How does a protein grip a surface that mixes greasy side chains with long, charged ones? Nonpolar groups gain from being covered, whereas polar groups give up water at a cost and need new partners in return. A HicA family toxin, from a bacterial type II toxin-antitoxin system, poses this problem across a site made of strands, loops and part of a helix.

The target sequence is: MSALRKLYERIKNNPNQVRFDELRKLLLRAGFKERQPGKGSSHYTYVKGGKLVTVPKHSKPVKAAYVKQVIKALEGELPDE

The starting binder is a 122-residue nanobody: QVQLQESGGGLVQAGGSLRLSCAKSGRTSGTIAVGWFRQAPGKEREFVAAILWSDGYTNYADSVKGRFTILRDKGMNTAYLQMNSLEPEDTAVYYCAAIVLDPARATYKTFWGQGTQVTVSS

This is the structural model for those sequences.
């Protein structure tokens, strides 16, 4: 199991103490394109095909509701091995 | 909360063009993206195109790249889908969807329009 797959599984199993940089790493490595926040927002948006997620950078840790949405979006998007 | 109204559907011959509109009303602040999905009879709903509301970044399904263009007008709170070189396989109900952030609940929601029929005859 790759280090990236291990990170994904750890976060999936425990979404409460996740940092923005950990989610960003997963999303970028899965091929999502990062878009900067709009004016007046702290939320970075990640898109790939028909999938979209948004994650606040200033939340430490990232609230579990956002983490769970990222984990769902990454289903089927990570290399198997 | 957010209401979406599609318009512009109809009957068109293969090779023709249509422009769909999706007007957003209600509480529209916090809109992250607007997109179009379609569903043909007996098939699952499939992604067509999306546009990010803040910077205009676009994303398309492979089946429509080069033929469809998604646009937005932030001042009118409206997204458009320009559909060119239409084929019979494009026949479907087209649904507008808006993704709206609710930071107070640490969540976002998708709102759907009622759909508009596009029929492409050969």
């Amino acid at each position: 199991m790759s280090a990236l797959r291990k990170l994904y599984e750890r976060i999936k199993n425990n979404p409460n103490q996740v940092r923005f940089d950990e989610l960003r790493k997963l999303l970028l490595r899965a091929g999502f394109k990062e878009r900067q926040p709009g004016k007046g927002s702290s939320h970075y948006t990640y898109v790939k095909g028909g999938k979209l997620v948004t994650v606040p950078k200033h939340s430490k840790p990232v609230k579990a509701a956002y983490v769970k949405q990222v984990i769902k979006a990454l289903e089927g998007e990570l290399p198997d091995e | 909360q957010v209401q979406l109204q599609e318009s512009g559907g109809g009957l068109v011959q293969a090779g023709g063009s249509l422009r769909l509109s999706c007007a957003k009303s209600g509480r529209t602040s916090g809109t992250i993206a607007v997109g179009w999905f379609r569903q043909a009879p007996g098939k699952e709903r499939e992604f067509v195109a999306a546009i990010l509301w803040s910077d205009g970044y676009t994303n398309y399904a492979d089946s429509v790249k080069g033929r469809f263009t998604i646009l937005r007008d932030k001042g009118m709170n409206t997204a458009y889908l320009q559909m060119n070189s239409l084929e019979p396989e494009d026949t479907a109900v087209y649904y507008c969807a808006a993704i709206v952030l609710d930071p107070a609940r640490a969540t976002y929601k998708t709102f759907w329009g009622q759909g508009t029929q596009v029929t492409v005859s050969s």

Residues are numbered sequentially along each chain, not by an antibody scheme. All structures and binding changes here are computational predictions, not experimental observations. Each mutant is built on and compared with the reference, the best design so far, which stays in place unless a mutant improves on it.

Ile99Lys, in CDR3, leaves predicted affinity about the same. Like isoleucine, lysine rests against target Leu52, and it adds a hydrogen bond to that residue's backbone. Binder Asn59 gains contact with target Val47, while binder Ile32 loses target Leu52, so gains and losses may cancel.

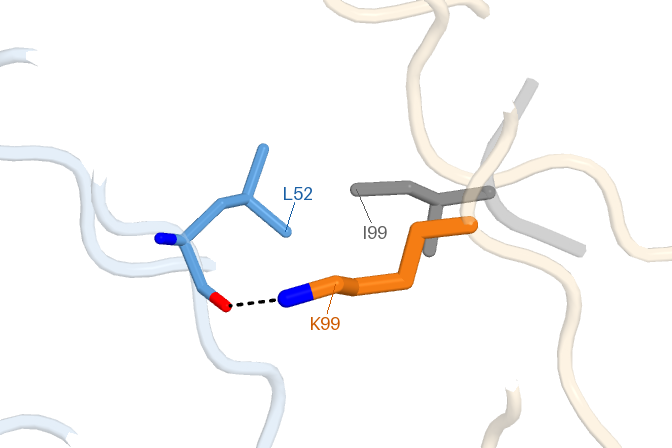
Ile99Lys beside target Leu52, with the old side chain in gray, the new one in orange and target residues in blue. Only one of the repeated predictions is pictured each time, with dashes for its possible hydrogen bonds; the text counts only contacts that most of the models share.

Ile99Gly is predicted to weaken binding. The model cannot place this mutant reliably, so its contacts are unknown. Isoleucine and lysine both have hydrocarbon to lay against target Leu52, and glycine presumably leaves a gap.

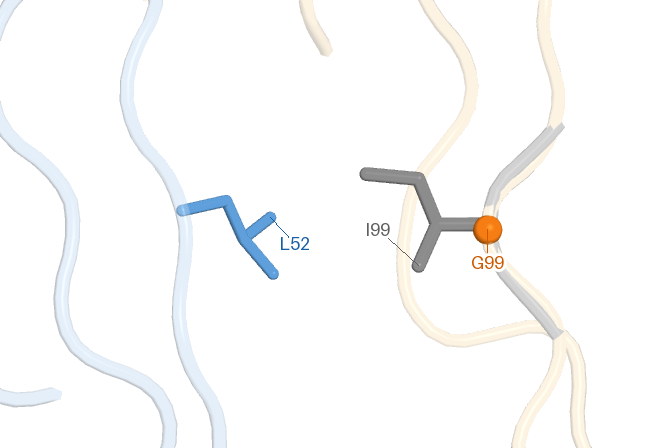
Ile99Gly overlaid on the reference pose, with target Leu52.

With Ile32Leu, in CDR1, predicted binding hardly changes. Isoleucine sits against target Leu52 and Thr54, whereas leucine only grazes them and the binder shifts position. The contacts alone do not explain why this costs so little.

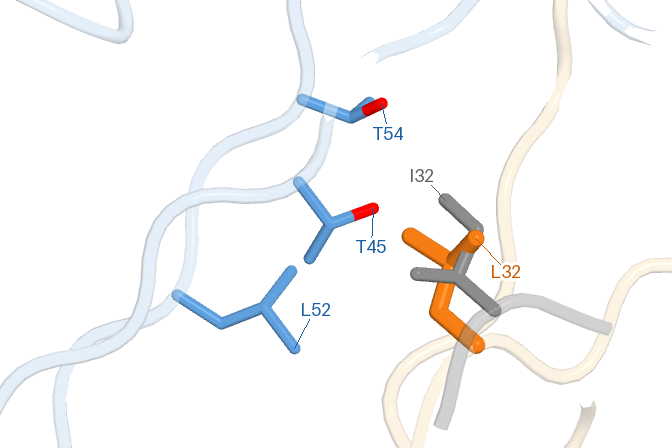
Ile32Leu with target Thr45, Leu52 and Thr54.

Tyr57Thr, in CDR2, is predicted to diminish binding sharply. The tyrosine lies against target Arg35 and Val47, and the mutant yields no trustworthy complex. An aromatic ring offers a broad face to an arginine side chain, which the short threonine probably cannot replace.

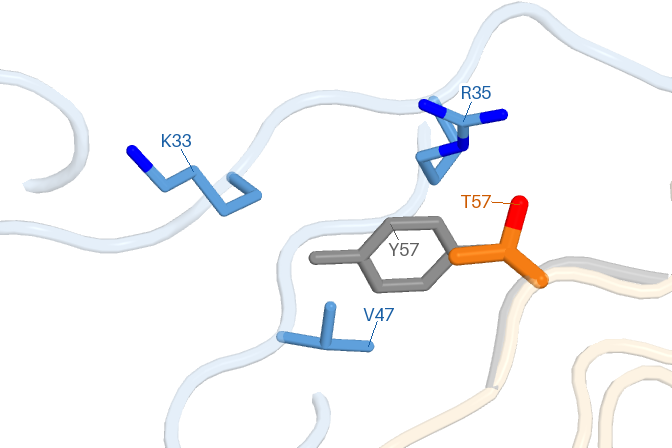
Tyr57Thr overlaid on the reference pose, with target Lys33, Arg35 and Val47.

Ala33Gly, in CDR1, has no clear effect on predicted affinity. Alanine and glycine each make only marginal contact with target Leu52, and binder Tyr57 loses touch with target Val47. The methyl group seems dispensable in this setting.

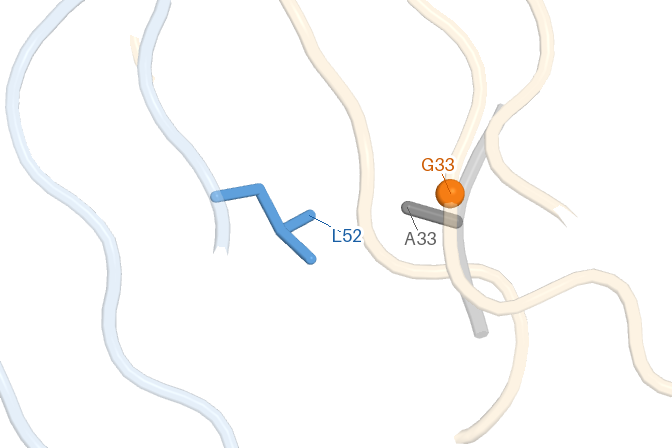
Ala33Gly near target Leu52.

For Ala33Ile, predicted affinity is far lower. Alanine only just reaches target Leu52, but that need not mean there is room to fill. No reliable pose emerges with isoleucine, whose branched bulk may crowd the target or the neighbouring binder residues.

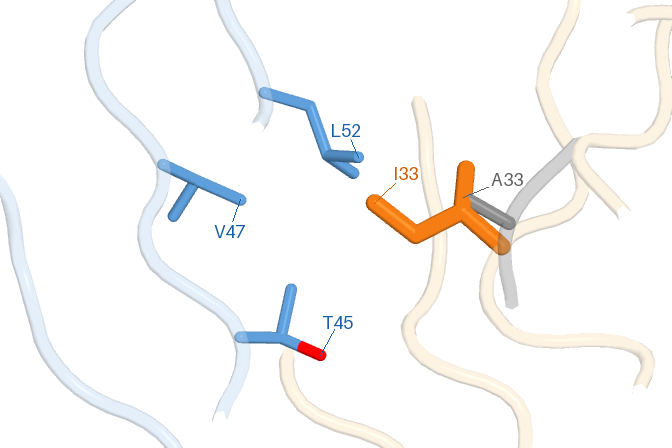
Ala33Ile with target Thr45, Val47 and Leu52.

Ser54His + Ile99Lys + Tyr108Gln is predicted to strengthen binding and becomes the reference. In CDR2, His54 settles against target Gly38, which serine scarcely reached. Lys99 again touches target Leu52 and bonds to its backbone. In CDR3, Tyr108 lay against target Thr54 and Gln69 and hydrogen-bonded to the latter. Gln108 instead touches target Val53 and hydrogen-bonds to the backbone of target Leu52 and Thr54, and to the Thr54 side chain. Contact with target Val47 passes from binder Tyr57 to Asn59.

A glutamine amide both donates and accepts hydrogen bonds, which suits exposed strand backbone. Still, no single mutation can take the credit: Ile99Lys was neutral alone, and the other two are not tested separately.

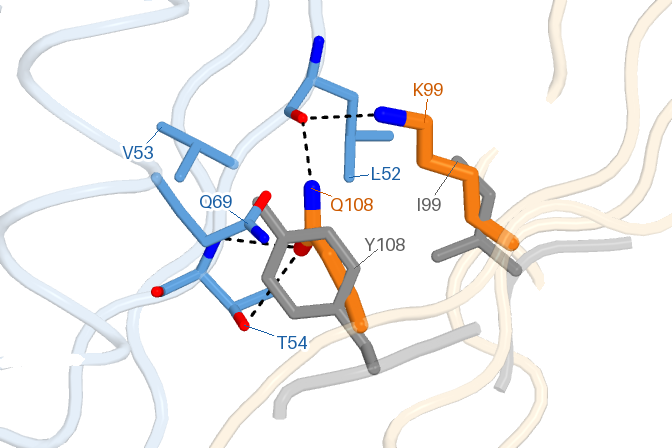
Tyr108Gln and Ile99Lys with target Leu52, Val53, Thr54 and Gln69.

Asp55Tyr, in CDR2, is predicted to weaken binding greatly. Aspartate forms a salt bridge with target Arg35. Tyrosine gives this up for a hydrogen bond to the backbone of target Pro37 and contact with Gly38, and binder Asn59 loses target Val47. The new contacts appear to be a poor exchange for a charge pair.

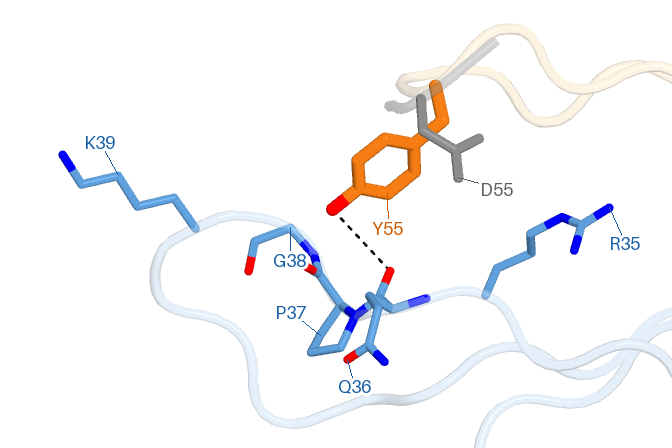
Asp55Tyr with target Arg35, Gln36, Pro37 and Gly38.

Predicted affinity holds steady with Tyr57Phe. Both rings lie against target Arg35. Set beside the threonine result, this suggests that the ring matters and its hydroxyl contributes little.

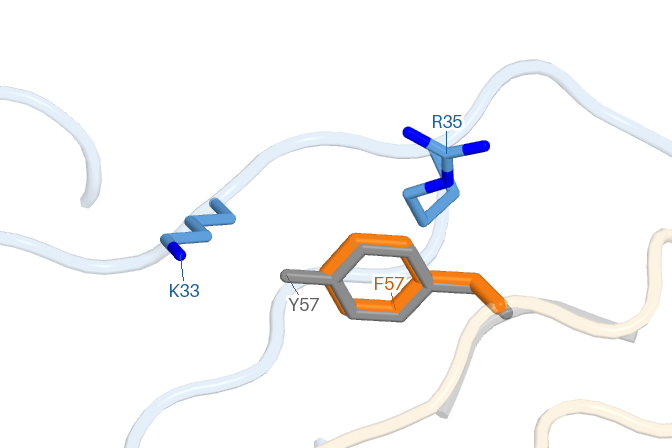
Tyr57Phe with target Lys33 and Arg35.

Thr107Val, in CDR3, makes little difference to predicted binding. Thr107 hydrogen-bonded to target Gln69 in the starting design, but in the current reference it merely brushes Ala65, Tyr66 and Gln69 of the target's helix. Valine, similar in shape but nonpolar, makes closer contact with Gln69 to no evident benefit.

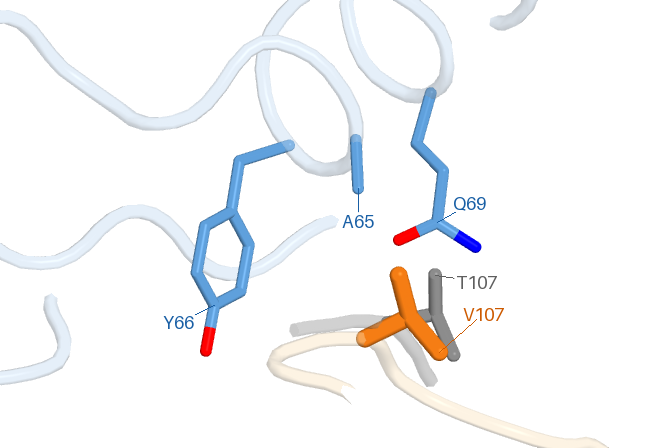
Thr107Val with target Ala65, Tyr66 and Gln69.

Asp55Leu + Tyr57Glu + Ala106Arg is predicted to diminish binding severely, and no dependable pose is found. The mutant removes both the salt bridge and the ring that engage target Arg35. It also puts a long cation in CDR3, where Ala106 fits against target Lys63 and Tyr66, risking crowding and repulsion. Any of these changes could be responsible.

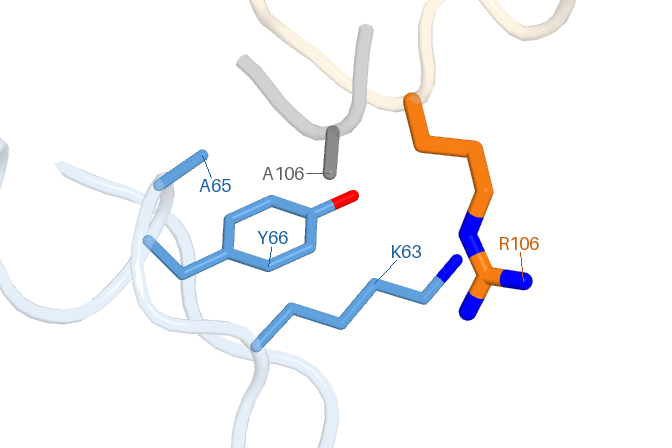
Ala106Arg overlaid on the reference pose, with target Lys63, Ala65 and Tyr66.

Thr107Ser is predicted to leave binding essentially unchanged. Serine skims target Tyr66 and Gln69 much as threonine does, although binder Lys99 loses its hydrogen bond to the target Leu52 backbone. Since either the methyl or the hydroxyl can go, position 107 appears undemanding among small residues.

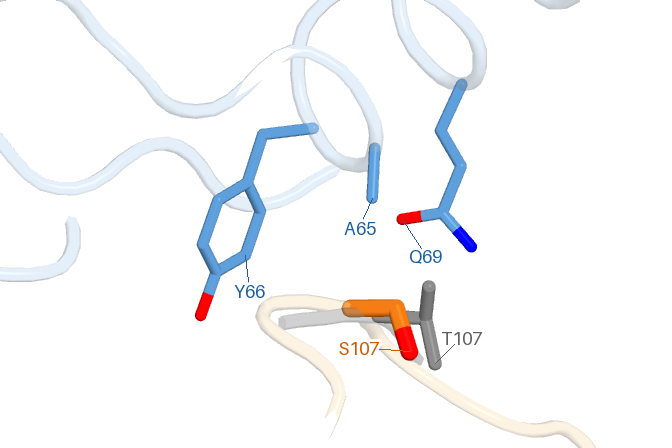
Thr107Ser with target Ala65, Tyr66 and Gln69.

Predicted affinity is higher with Leu52Val, in the binder's CDR2, and this mutant becomes the reference. The binder's leucine presses against target Arg35, Thr45 and Val47, while valine touches these and target Leu52 only lightly. Meanwhile, binder Ile32 gains contact with target Thr45. A shorter nonpolar side chain may let its neighbours seat better, so a mutation has to be read beyond its own contacts.

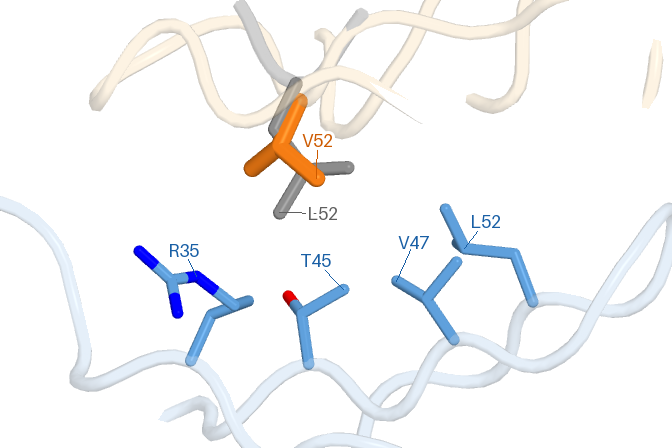
Binder Leu52Val with target Arg35, Thr45, Val47 and Leu52.

Asn59Thr, in CDR2, gives about the same predicted affinity. Asparagine contacts target Val47 and hydrogen-bonds to the backbone of target Gly49. Threonine hardly reaches either, and binder Ile32 loses target Thr45. Why these losses are tolerated is not clear from the contacts.

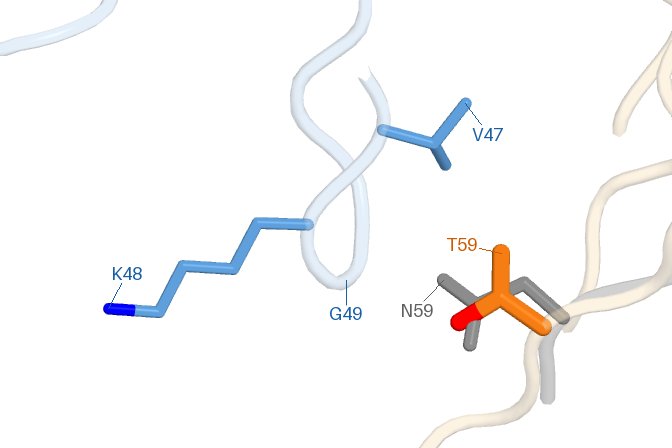
Asn59Thr with target Val47, Lys48 and Gly49.

Val52Asn is predicted to weaken binding drastically. Valine lies just within reach of target Arg35, Thr45, Val47 and Leu52, and the asparagine mutant cannot be positioned with confidence. Leucine and valine are both accommodated here, so the likely difficulty is polarity: an amide would shed water in largely nonpolar surroundings without finding good partners.

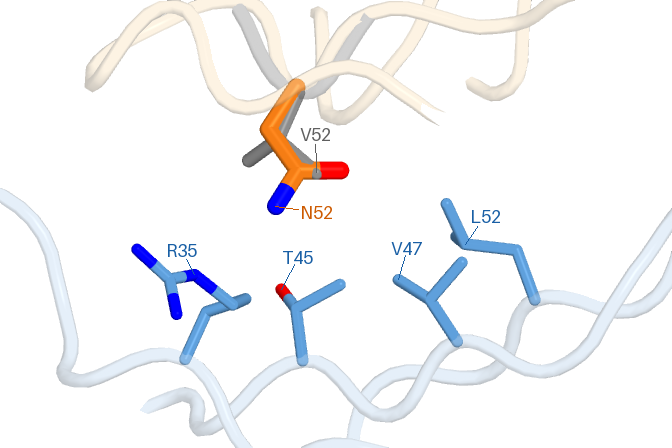
Binder Val52Asn overlaid on the reference pose, with target Arg35, Thr45, Val47 and Leu52.

Asp55Tyr, made on the reference that now carries Val52, gives much lower predicted affinity. The salt bridge to target Arg35 is removed, and this time no credible complex emerges. The same result in two backgrounds supports the inference that the charge pair anchors CDR2.

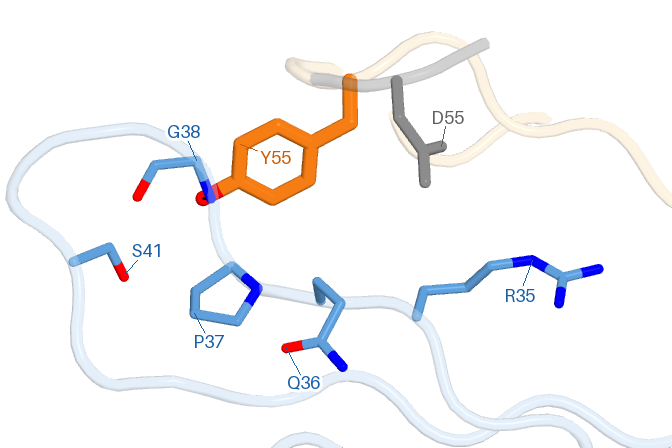
Asp55Tyr with target Arg35, Gln36, Pro37, Gly38 and Ser41.

Ala33Gly, made on the current reference, is predicted to boost binding and is carried forward. Here alanine bears directly on target Leu52, and glycine eases that contact. Binder Val52 now closes on target Arg35 and Thr45, and binder Leu101 reaches target Thr54. In exchange, binder Ala106 loses target Lys63, and Gln108 loses its bond to the target Leu52 backbone.

This mutation was neutral in the starting design, where alanine made little contact. The intervening changes may have brought the methyl group into the way, which illustrates how an effect can depend on its background.

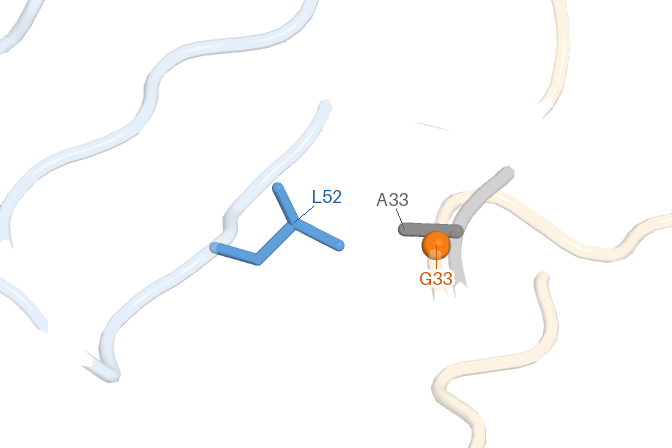
Ala33Gly beside target Leu52.

Tyr57Val is predicted to diminish binding, so the reference stands. Tyrosine now spans target Lys33 and Arg35, while valine keeps only Arg35, and binder Val52 loses target Thr45. New hydrogen bonds to target Gln69, from binder Gln108 and the Ala106 backbone, apparently do not compensate. As with threonine, a small branched side chain seems a poor substitute for a ring.

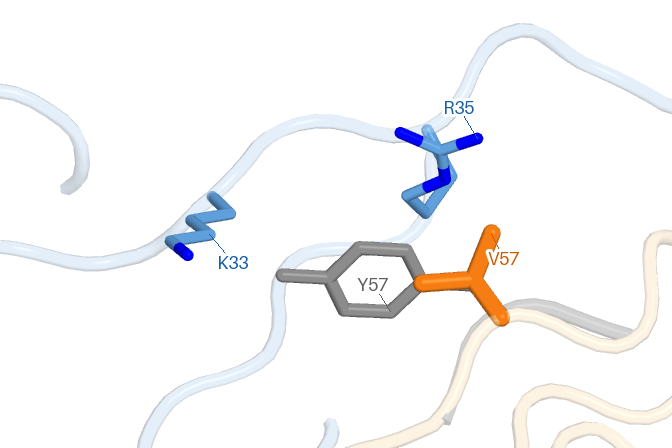
Tyr57Val with target Lys33 and Arg35.

The best design overall carries Ala33Gly + Leu52Val + Ser54His + Ile99Lys + Tyr108Gln. Its predicted affinity is far higher than that of the starting nanobody, and its interface is modelled with confidence.

Its sequence is: QVQLQESGGGLVQAGGSLRLSCAKSGRTSGTIGVGWFRQAPGKEREFVAAIVWHDGYTNYADSVKGRFTILRDKGMNTAYLQMNSLEPEDTAVYYCAAKVLDPARATQKTFWGQGTQVTVSS

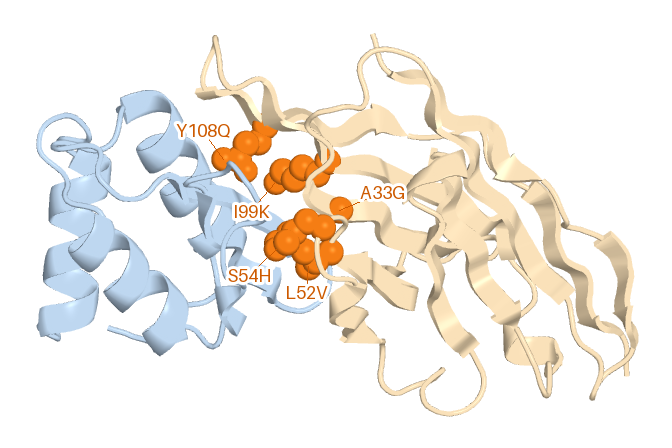
The final complex, with the target in pale blue, the binder in pale orange and side chains that differ from the start as orange spheres.

The predictions favor a binder that meets target Arg35 with both a negative charge, Asp55, and an aromatic ring at position 57, either tyrosine or phenylalanine. Over the target's strands they favor compact shapes: nonpolar valine at binder position 52, glycine at 33 once the other mutations are present, and isoleucine or leucine at 32. Position 99 appears to need a side chain long enough to reach target Leu52, as isoleucine and lysine are.

Hydrogen bonds to the target backbone accompany this core in the final model, from His54 to target Gln36, Lys99 to target Leu52 and Gln108 to target Thr54, although these mutations are favored only as a group. Binder Leu101 and Ala106 cover target Tyr66, and framework Phe37 and Phe47 meet the target loop at Gly50, but their individual contributions are untested. Binder positions 59 and 107 tolerate the small replacements tried.

The predictions argue against losing the charge at binder position 55, trading the ring at 57 for a small side chain, putting a polar amide at 52, adding bulk at 33 or removing the side chain at 99.